The target is a bacterial anti-sigma factor antagonist. Its binding site is a mostly helical surface with adjoining loops, where hydrophobic side chains lie beside serines and charged groups.

Target sequence: MNFIIAQDSNFTVIQSSIEKLDASNASDLKSELLLLNKSGVNSIILDLSKTRYCDSSGLSAILTANRLCKDTNGKFILCGLQENVAKMIRIAQLDKVLSISETITEAKSVLI

The binder is a nanobody, with this starting sequence: EVQLVESGGGVVQPGRSLRLSCAASGFTFDDFFMHWVRQAPGKGLEWIGNIFVEGLVQYNPSLKSLVTISRDDSTNTLYLQMNSLRAEDTAIYYCAKAPPNSFGAYDLGGLDYWGKGTLVTVSS

Computed backbone of the complex, before any changes:
Amino acid sequence: MNFIIAQDSNFTVIQSSIEKLDASNASDLKSELLLLNKSGVNSIILDLSKTRYCDSSGLSAILTANRLCKDTNGKFILCGLQENVAKMIRIAQLDKVLSISETITEAKSVLI
Amino acid sequence: EVQLVESGGGVVQPGRSLRLSCAASGFTFDDFFMHWVRQAPGKGLEWIGNIFVEGLVQYNPSLKSLVTISRDDSTNTLYLQMNSLRAEDTAIYYCAKAPPNSFGAYDLGGLDYWGKGTLVTVSS
Repeated sequence: MNFIIAQDSNFTVIQSSIEKLDASNASDLKSELLLLNKSGVNSIILDLSKTRYCDSSGLSAILTANRLCKDTNGKFILCGLQENVAKMIRIAQLDKVLSISETITEAKSVLI
Repeated sequence: EVQLVESGGGVVQPGRSLRLSCAASGFTFDDFFMHWVRQAPGKGLEWIGNIFVEGLVQYNPSLKSLVTISRDDSTNTLYLQMNSLRAEDTAIYYCAKAPPNSFGAYDLGGLDYWGKGTLVTVSS
């Protein structure tokens, strides 16, 4: 089980247990996000606090989630980034595209 | 099989513009940083820039004002627009794919697949 999903009336929190987000599991994340979006979930908080590594396949999945939420008039917030993952997102300039909070509590306050 | 095929090279006069294309196949194009690199006669490789998301490009600072990189993920195509070409822009231009663990703007030794290149000759 890679994801714990908690629905609130205004958003859904996805807590990932994935330590290495890469090509071996990026499609699983994309599939979960697509299913949620099709069921009407348009605002998502993705908690990556357990993820210590993310490659470009993982980044592509994250960007897909962001696009799905925006295209359905919702919001996507990434939170809990470990420093090496946060650094990689900055090197890739994706901090210009993604909404990022430090903690899940902070992410929730943005959506309420 | 990963394939990268550059096109659009040729002989152009100084001051003119040229657009190069790179057709990609054999991989999930969206998942990877794509790079342009050039090699002038008798010179080493010179990194031009990379792109992962349309509109967000990292450029070699010395070339930033001369080039524009774009990608079309619906057609699996990478583009290089070059303007105000000079004789020193004569080079073989390569399209290259980064592996999934490469995010650096400057790691040419880490690019895992390269096209054959397309020759651009800027000559009066």

All structures and binding effects here are computed, and none has been checked by experiment. Residues are numbered sequentially along each chain, rather than by an antibody scheme.

All three binding loops reach the target at the start. In CDR1, Asp31 forms a salt bridge with target Lys30 and hydrogen bonds with Ser56 and Ser60, while Phe33 rests on target Ala92. In CDR2, Phe52 covers target Ser56, Leu59, Ser60, Leu63 and Leu94, and Leu56 meets target Gln93 and Val97. In CDR3, Pro100 and Phe103 gather around target Asp55 and Ser56. Each trial is compared with the parent, meaning the best design so far.

What happens if we make Leu56Val in CDR2 and Asn101Asp in CDR3?

Prediction: The pair is helpful, and both edits enter the parent. The shorter valine keeps target Gln93 but no longer reaches Val97. Binder residue 101 gains a negative charge and only grazes target Tyr53, as before. These contacts do not explain the gain, and neither edit can be credited alone.

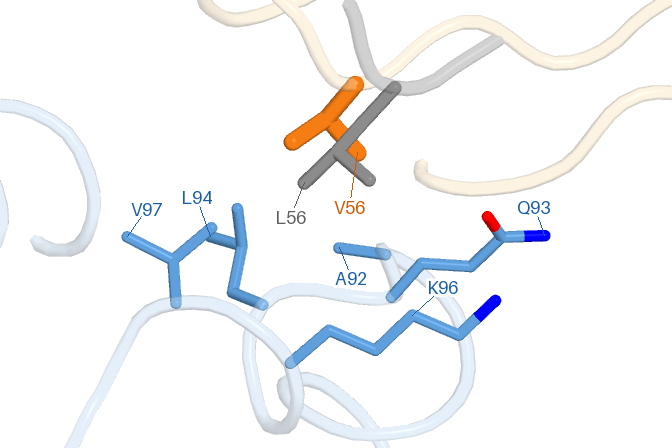
Leu56Val is shown near target Gln93 and Val97, with the old side chain gray, the new one orange and target residues blue. These views use one predicted model apiece and draw its polar contacts as dashes; a bond that most other predictions lack is treated as absent in the text.

How does Asp31Tyr in CDR1 fare?

Prediction: It is harmful. Tyrosine keeps the backbone hydrogen bond to target Ser56 and reaches Ala23, but gives up the salt bridge to Lys30 and hydrogen bonds to Ser57 and Ser60. Binder Asp30 takes over the salt bridge, while binder Val56 and Gln58 lose target Gln93. A small acid probably suits this polar patch better than a bulky ring.

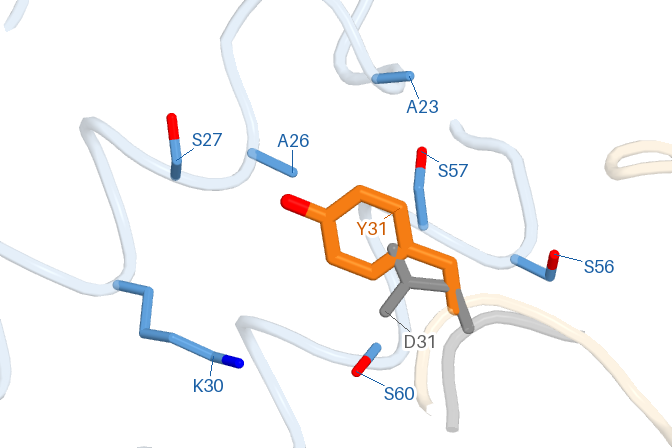
Asp31Tyr is shown with target Ala23, Lys30, Ser56, Ser57 and Ser60.

What if we reverse an earlier edit with Val56Leu and add Phe103Lys in CDR3?

Prediction: This is very harmful. The model cannot place the binder reliably, so there are no new contacts to read. In the parent, Phe103 lies against target Asp55, Ser56, Leu59 and Met88. A charge beside the last two, both hydrophobic, is plausibly costly, although the reversal may contribute.

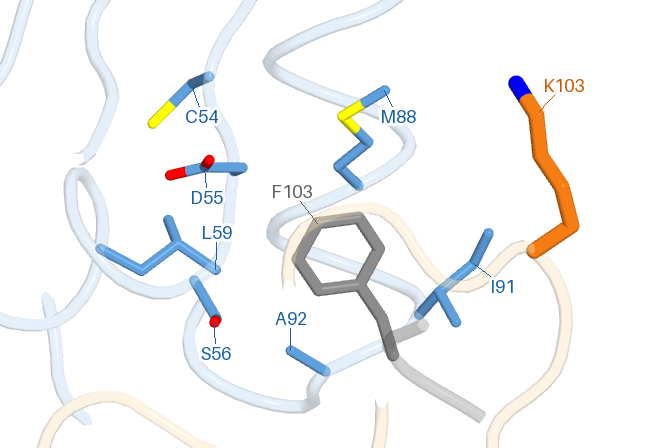
Phe103Lys is laid onto the parent's pose beside target Asp55, Leu59 and Met88.

What do Gln58Asn in CDR2 and Asp101Phe in CDR3 do together?

Prediction: They are strongly harmful, leaving the binder's placement uncertain. One edit shortens an amide that lay against target Gln93, and the other replaces an acid at the fringe of target Tyr53 with a hydrophobic ring. We cannot tell which matters more.

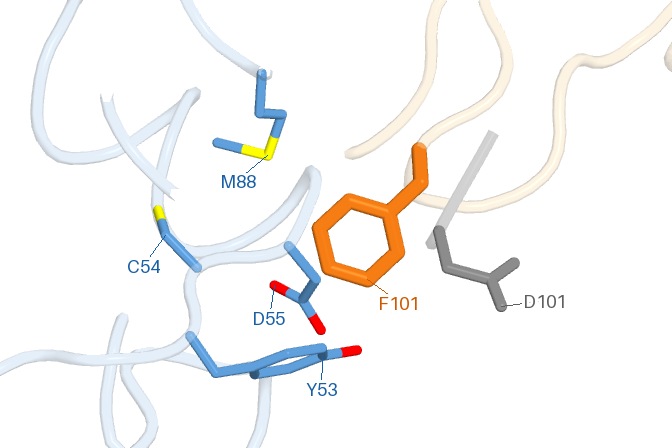
Asp101Phe is shown with target Tyr53, Cys54, Asp55 and Met88.

And Pro100Asn in CDR3, on its own?

Prediction: The edit is harmful. Asparagine keeps the contact with target Asp55 and the backbone hydrogen bonds to Ser56, and binder Val56 even gains target Leu94. The contacts therefore offer no explanation. Proline restricts the backbone, so it may hold the loop in a shape ready for binding.

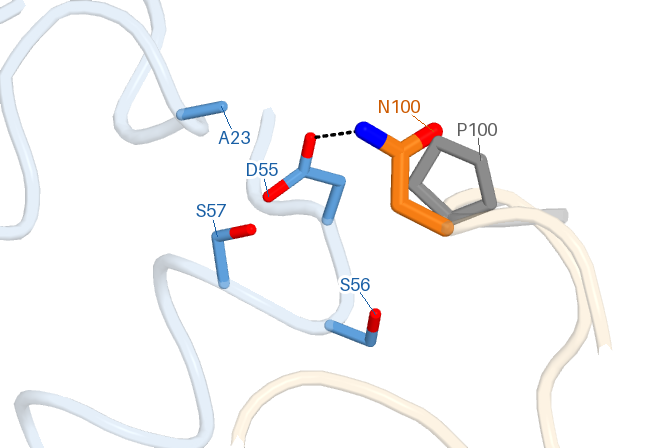
Pro100Asn is shown beside target Asp55, Ser56 and Ser57.

Where does changing two CDR3 neighbors, Pro100Leu and Asp101Lys, take us?

Prediction: The combination is very harmful, and no dependable binding arrangement emerges. It removes the rigid proline beside target Asp55 and Ser56 and reverses the binder's charge near target Tyr53. Either change could unsettle the loop.

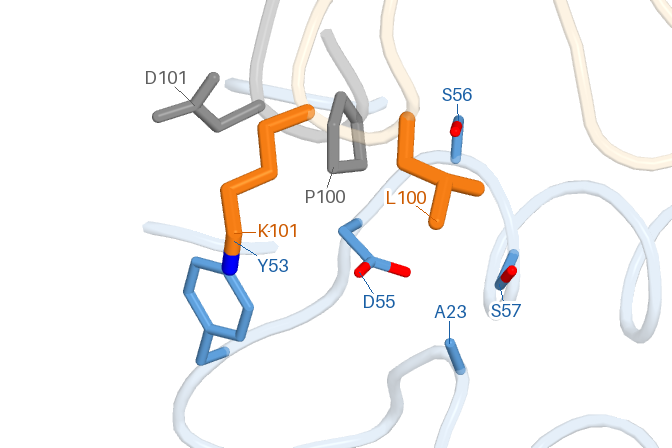
Pro100Leu and Asp101Lys are shown with target Tyr53, Asp55 and Ser56.

What should we expect from Phe32Tyr in CDR1 with Gln58Asn in CDR2?

Prediction: These chemically modest edits are very harmful. Binder residue 32 stays peripheral, brushing target Ser57 as well as Ser56. Asn58 hydrogen-bonds to target Gln93 where glutamine rested against it, but binder Val56 loses Gln93 and binder Phe52 loses target Leu94. The lost packing may outweigh the new bond, though it hardly explains so large a drop.

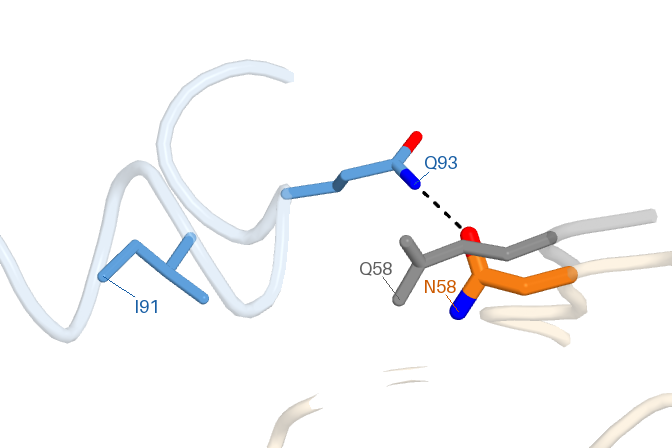
Gln58Asn is shown with target Ile91 and Gln93.

How about Asp30Tyr in CDR1 with Phe103Ile in CDR3?

Prediction: Together they are harmful. Tyr30 leans on target Ser60, which aspartate only skimmed, and hydrogen-bonds to Thr64. Ile103 trades target Asp55 for Ala92, and binder Glu54 gains a salt bridge to target Arg67. However, binder Phe52 loses target Leu94, binder Val56 loses target Gln93, and binder Pro100 loses a hydrogen bond to target Ser56. The gains apparently fail to repay those losses.

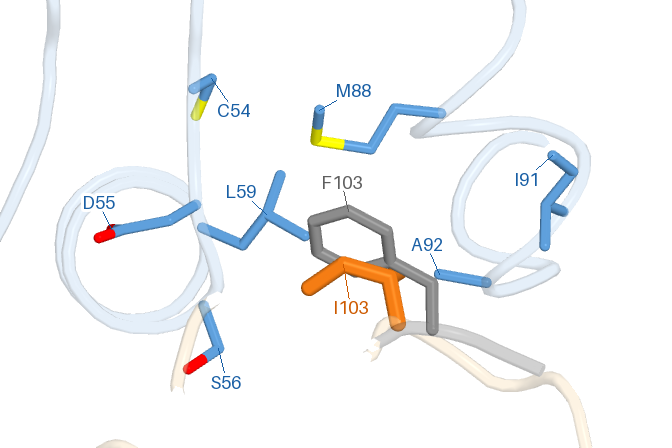
Phe103Ile is shown among target Ser56, Leu59, Met88 and Ala92.

What follows from Gln58His in CDR2 and Phe103Trp in CDR3?

Prediction: The outcome is harmful. His58 stays against target Gln93 and hydrogen-bonds to the backbone of Ala92, while the larger Trp103 exchanges target Ser56 for Cys54. Binder Glu54 again pairs with target Arg67, and binder Phe52 and Val56 again lose target Leu94 and Gln93, respectively. This suggests an unfavorable shift in how CDR2 sits.

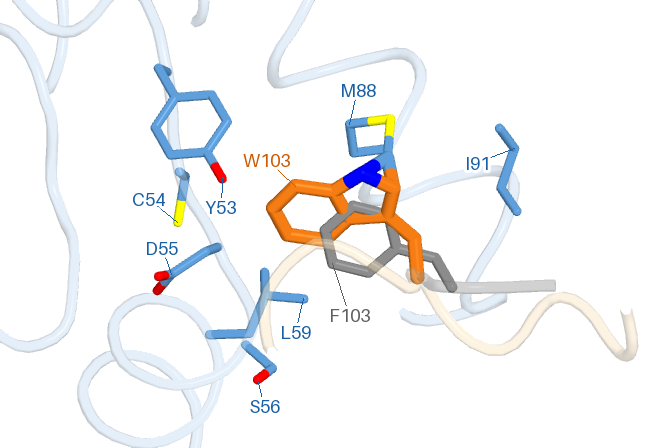
Phe103Trp is shown among target Cys54, Asp55, Leu59 and Met88.

What if Asp30Glu in CDR1 accompanies Phe103Val in CDR3?

Prediction: This pair is helpful and is carried forward. Where Asp30 only skimmed target Ser60, the longer Glu30 forms a salt bridge with target Lys30. Val103 leaves target Asp55, Ser56 and Leu59 and nestles against Met88, Ile91 and Ala92, an entirely nonpolar group. Both changes make chemical sense, but the trial does not separate them.

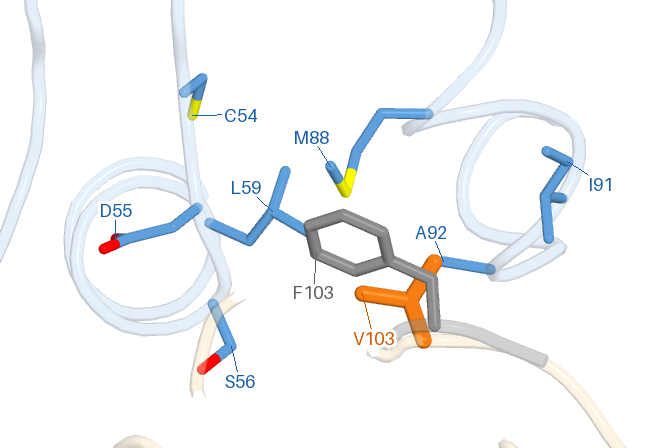
Phe103Val is shown with target Met88, Ile91 and Ala92.

How does the parent respond to Phe52Leu in CDR2 and Gly104Ala in CDR3?

Prediction: The edits are harmless but bring no clear gain, so the parent stays. Leu52 holds target Leu59, Ser60 and Leu63 while losing Ser56 and Leu94, and binder residue 104 still just brushes target Ile91. CDR1 loses some contacts, including Asp31's salt bridge, but forms new hydrogen bonds to target Ser57 and Ser60, which may compensate.

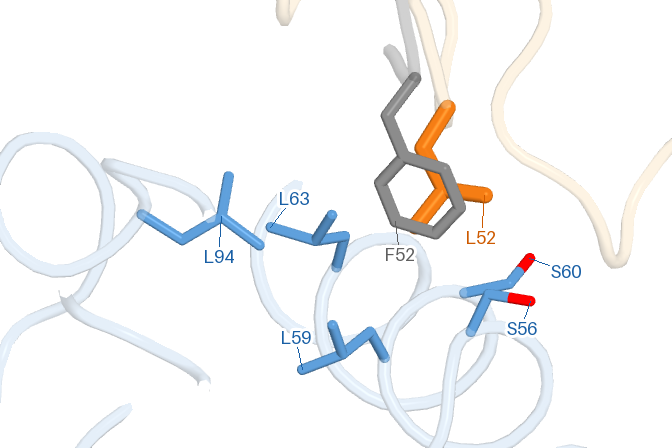
Phe52Leu is shown with target Leu59, Leu63 and Leu94.

What comes of Asp31Asn in CDR1 with Gln58His in CDR2?

Prediction: The pair is severely harmful. Neutral Asn31 preserves hydrogen bonds to target Ser56 and Ser60 but loses the salt bridge to Lys30. His58 adds a hydrogen bond to target Gln93, while binder Phe52 loses target Leu94. The missing charge is a reasonable suspect, though histidine may share the blame.

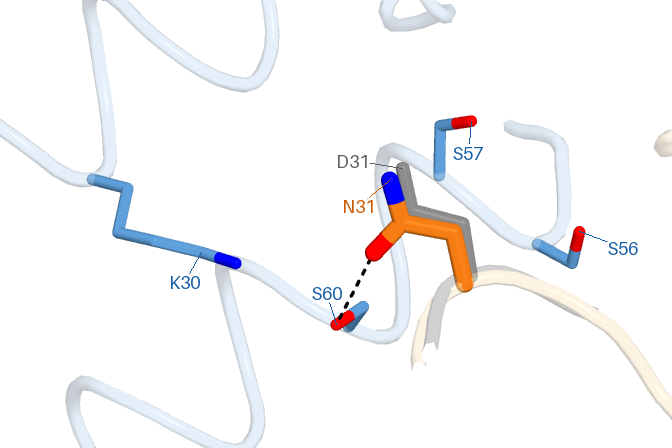
Asp31Asn is shown with target Lys30, Ser56 and Ser60.

What does Asp31Tyr do now that its CDR1 neighbor is Glu30?

Prediction: It remains harmful. The ring lies against target Ser57 and Ser60, but this position loses its salt bridge to Lys30 and hydrogen bond to Ser60. A new backbone hydrogen bond from binder Glu30 to target Ser60 seems insufficient. The same single edit now argues for aspartate in two different parents.

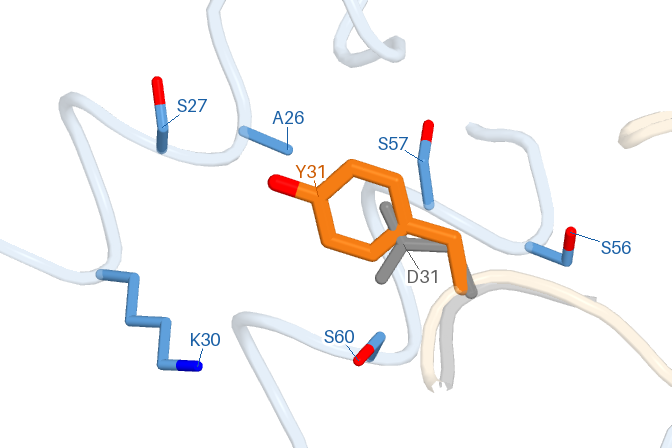
Asp31Tyr is shown beside target Lys30, Ser57 and Ser60.

What about Asp31Ile in CDR1 together with Pro100Ser in CDR3?

Prediction: These edits are harmful. Ser100 keeps the backbone hydrogen bonds to target Ser56 and adds a hydrogen bond to Asp55. Yet nonpolar Ile31 cannot pair with target Lys30, binder Glu30 loses its salt bridge too, and binder Phe52 leaves target Leu94. Lost charge pairing and a looser loop could both contribute.

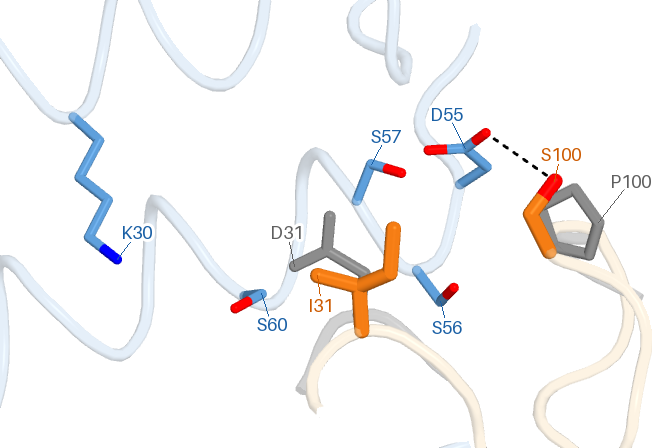
Asp31Ile and Pro100Ser are shown with target Lys30, Asp55 and Ser56.

What is the effect of Gly55Glu in CDR2?

Prediction: It is helpful and joins the parent. Glycine has no consistent target contact, and glutamate only grazes target Val97. The gain belongs to this edit, but so slight a contact does not explain it. A change in loop flexibility or overall charge is possible.

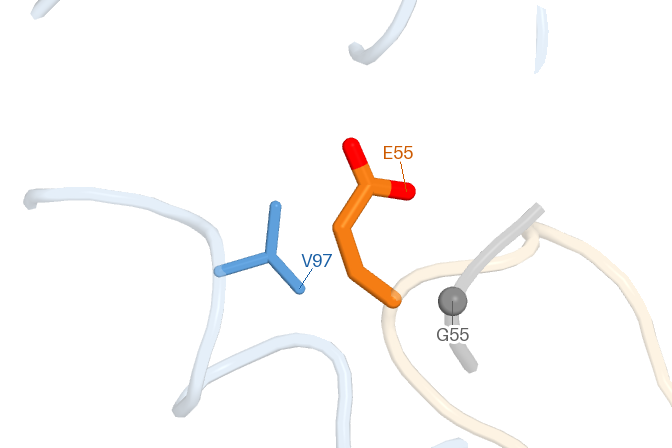
Gly55Glu is shown near target Val97.

How do Val56Thr and Gln58Tyr, both in CDR2, turn out?

Prediction: They are harmful. Both positions still touch target Gln93, and binder Phe33 gains target Ser56, so the contacts reveal no cause. The added polarity of threonine or the bulk of tyrosine may suit this target loop less well.

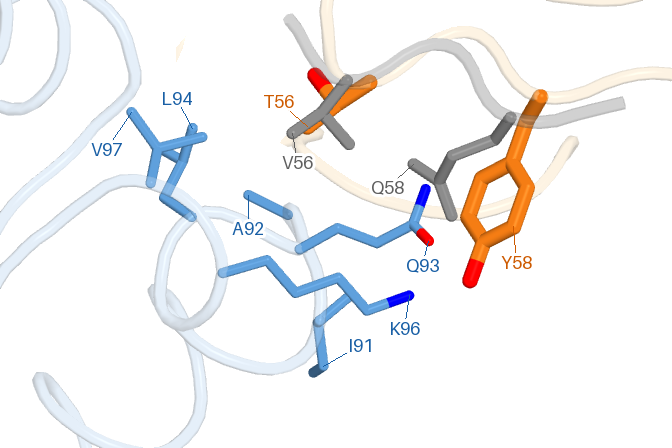
Val56Thr and Gln58Tyr are shown with target Gln93, Leu94 and Val97.

The best design overall carries Asp30Glu, Gly55Glu, Leu56Val, Asn101Asp and Phe103Val. It is predicted to be far better than the start, with a confidently modelled interface.

Final sequence: EVQLVESGGGVVQPGRSLRLSCAASGFTFEDFFMHWVRQAPGKGLEWIGNIFVEEVVQYNPSLKSLVTISRDDSTNTLYLQMNSLRAEDTAIYYCAKAPPDSVGAYDLGGLDYWGKGTLVTVSS

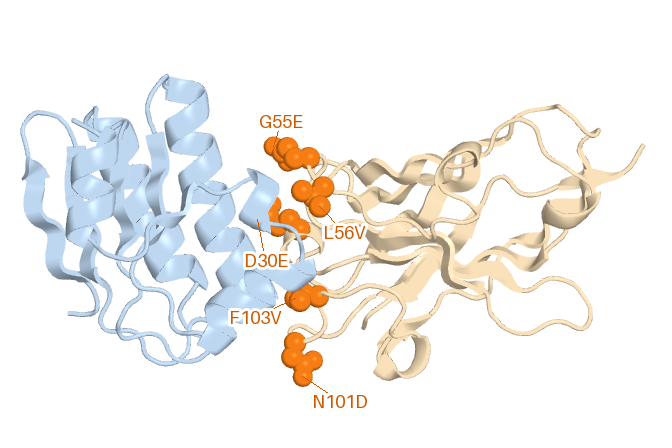
The final complex shows the target in pale blue and the binder in pale orange, with side chains that differ from the start as orange spheres.

So what does this target want from a binder? The predictions favor acids at binder positions 30 and 31 facing target Lys30, with the firmest evidence for Asp31, which also hydrogen-bonds to nearby serines. They favor proline at 100, its backbone bonded to target Ser56, and a hydrophobic residue at 52 over target Leu59 and Leu63. Phenylalanine serves there, and leucine is tolerated alongside Gly104Ala. Binder Phe33 and Val103 cover the nonpolar patch around target Ala92, while binder Val56 and Gln58 meet target Gln93. At the margins, the favored binder has Glu55 and Asp101, though only Glu55 is supported by an isolated edit.

The predictions discourage replacing binder Asp31 or Pro100. With less certainty, because the edits come in pairs, they also discourage replacing Gln58, putting phenylalanine or lysine at 101, or putting lysine, isoleucine or tryptophan at 103. Several harmful variants gain a hydrogen bond or salt bridge, so each new contact must be weighed against what the rest of the interface loses.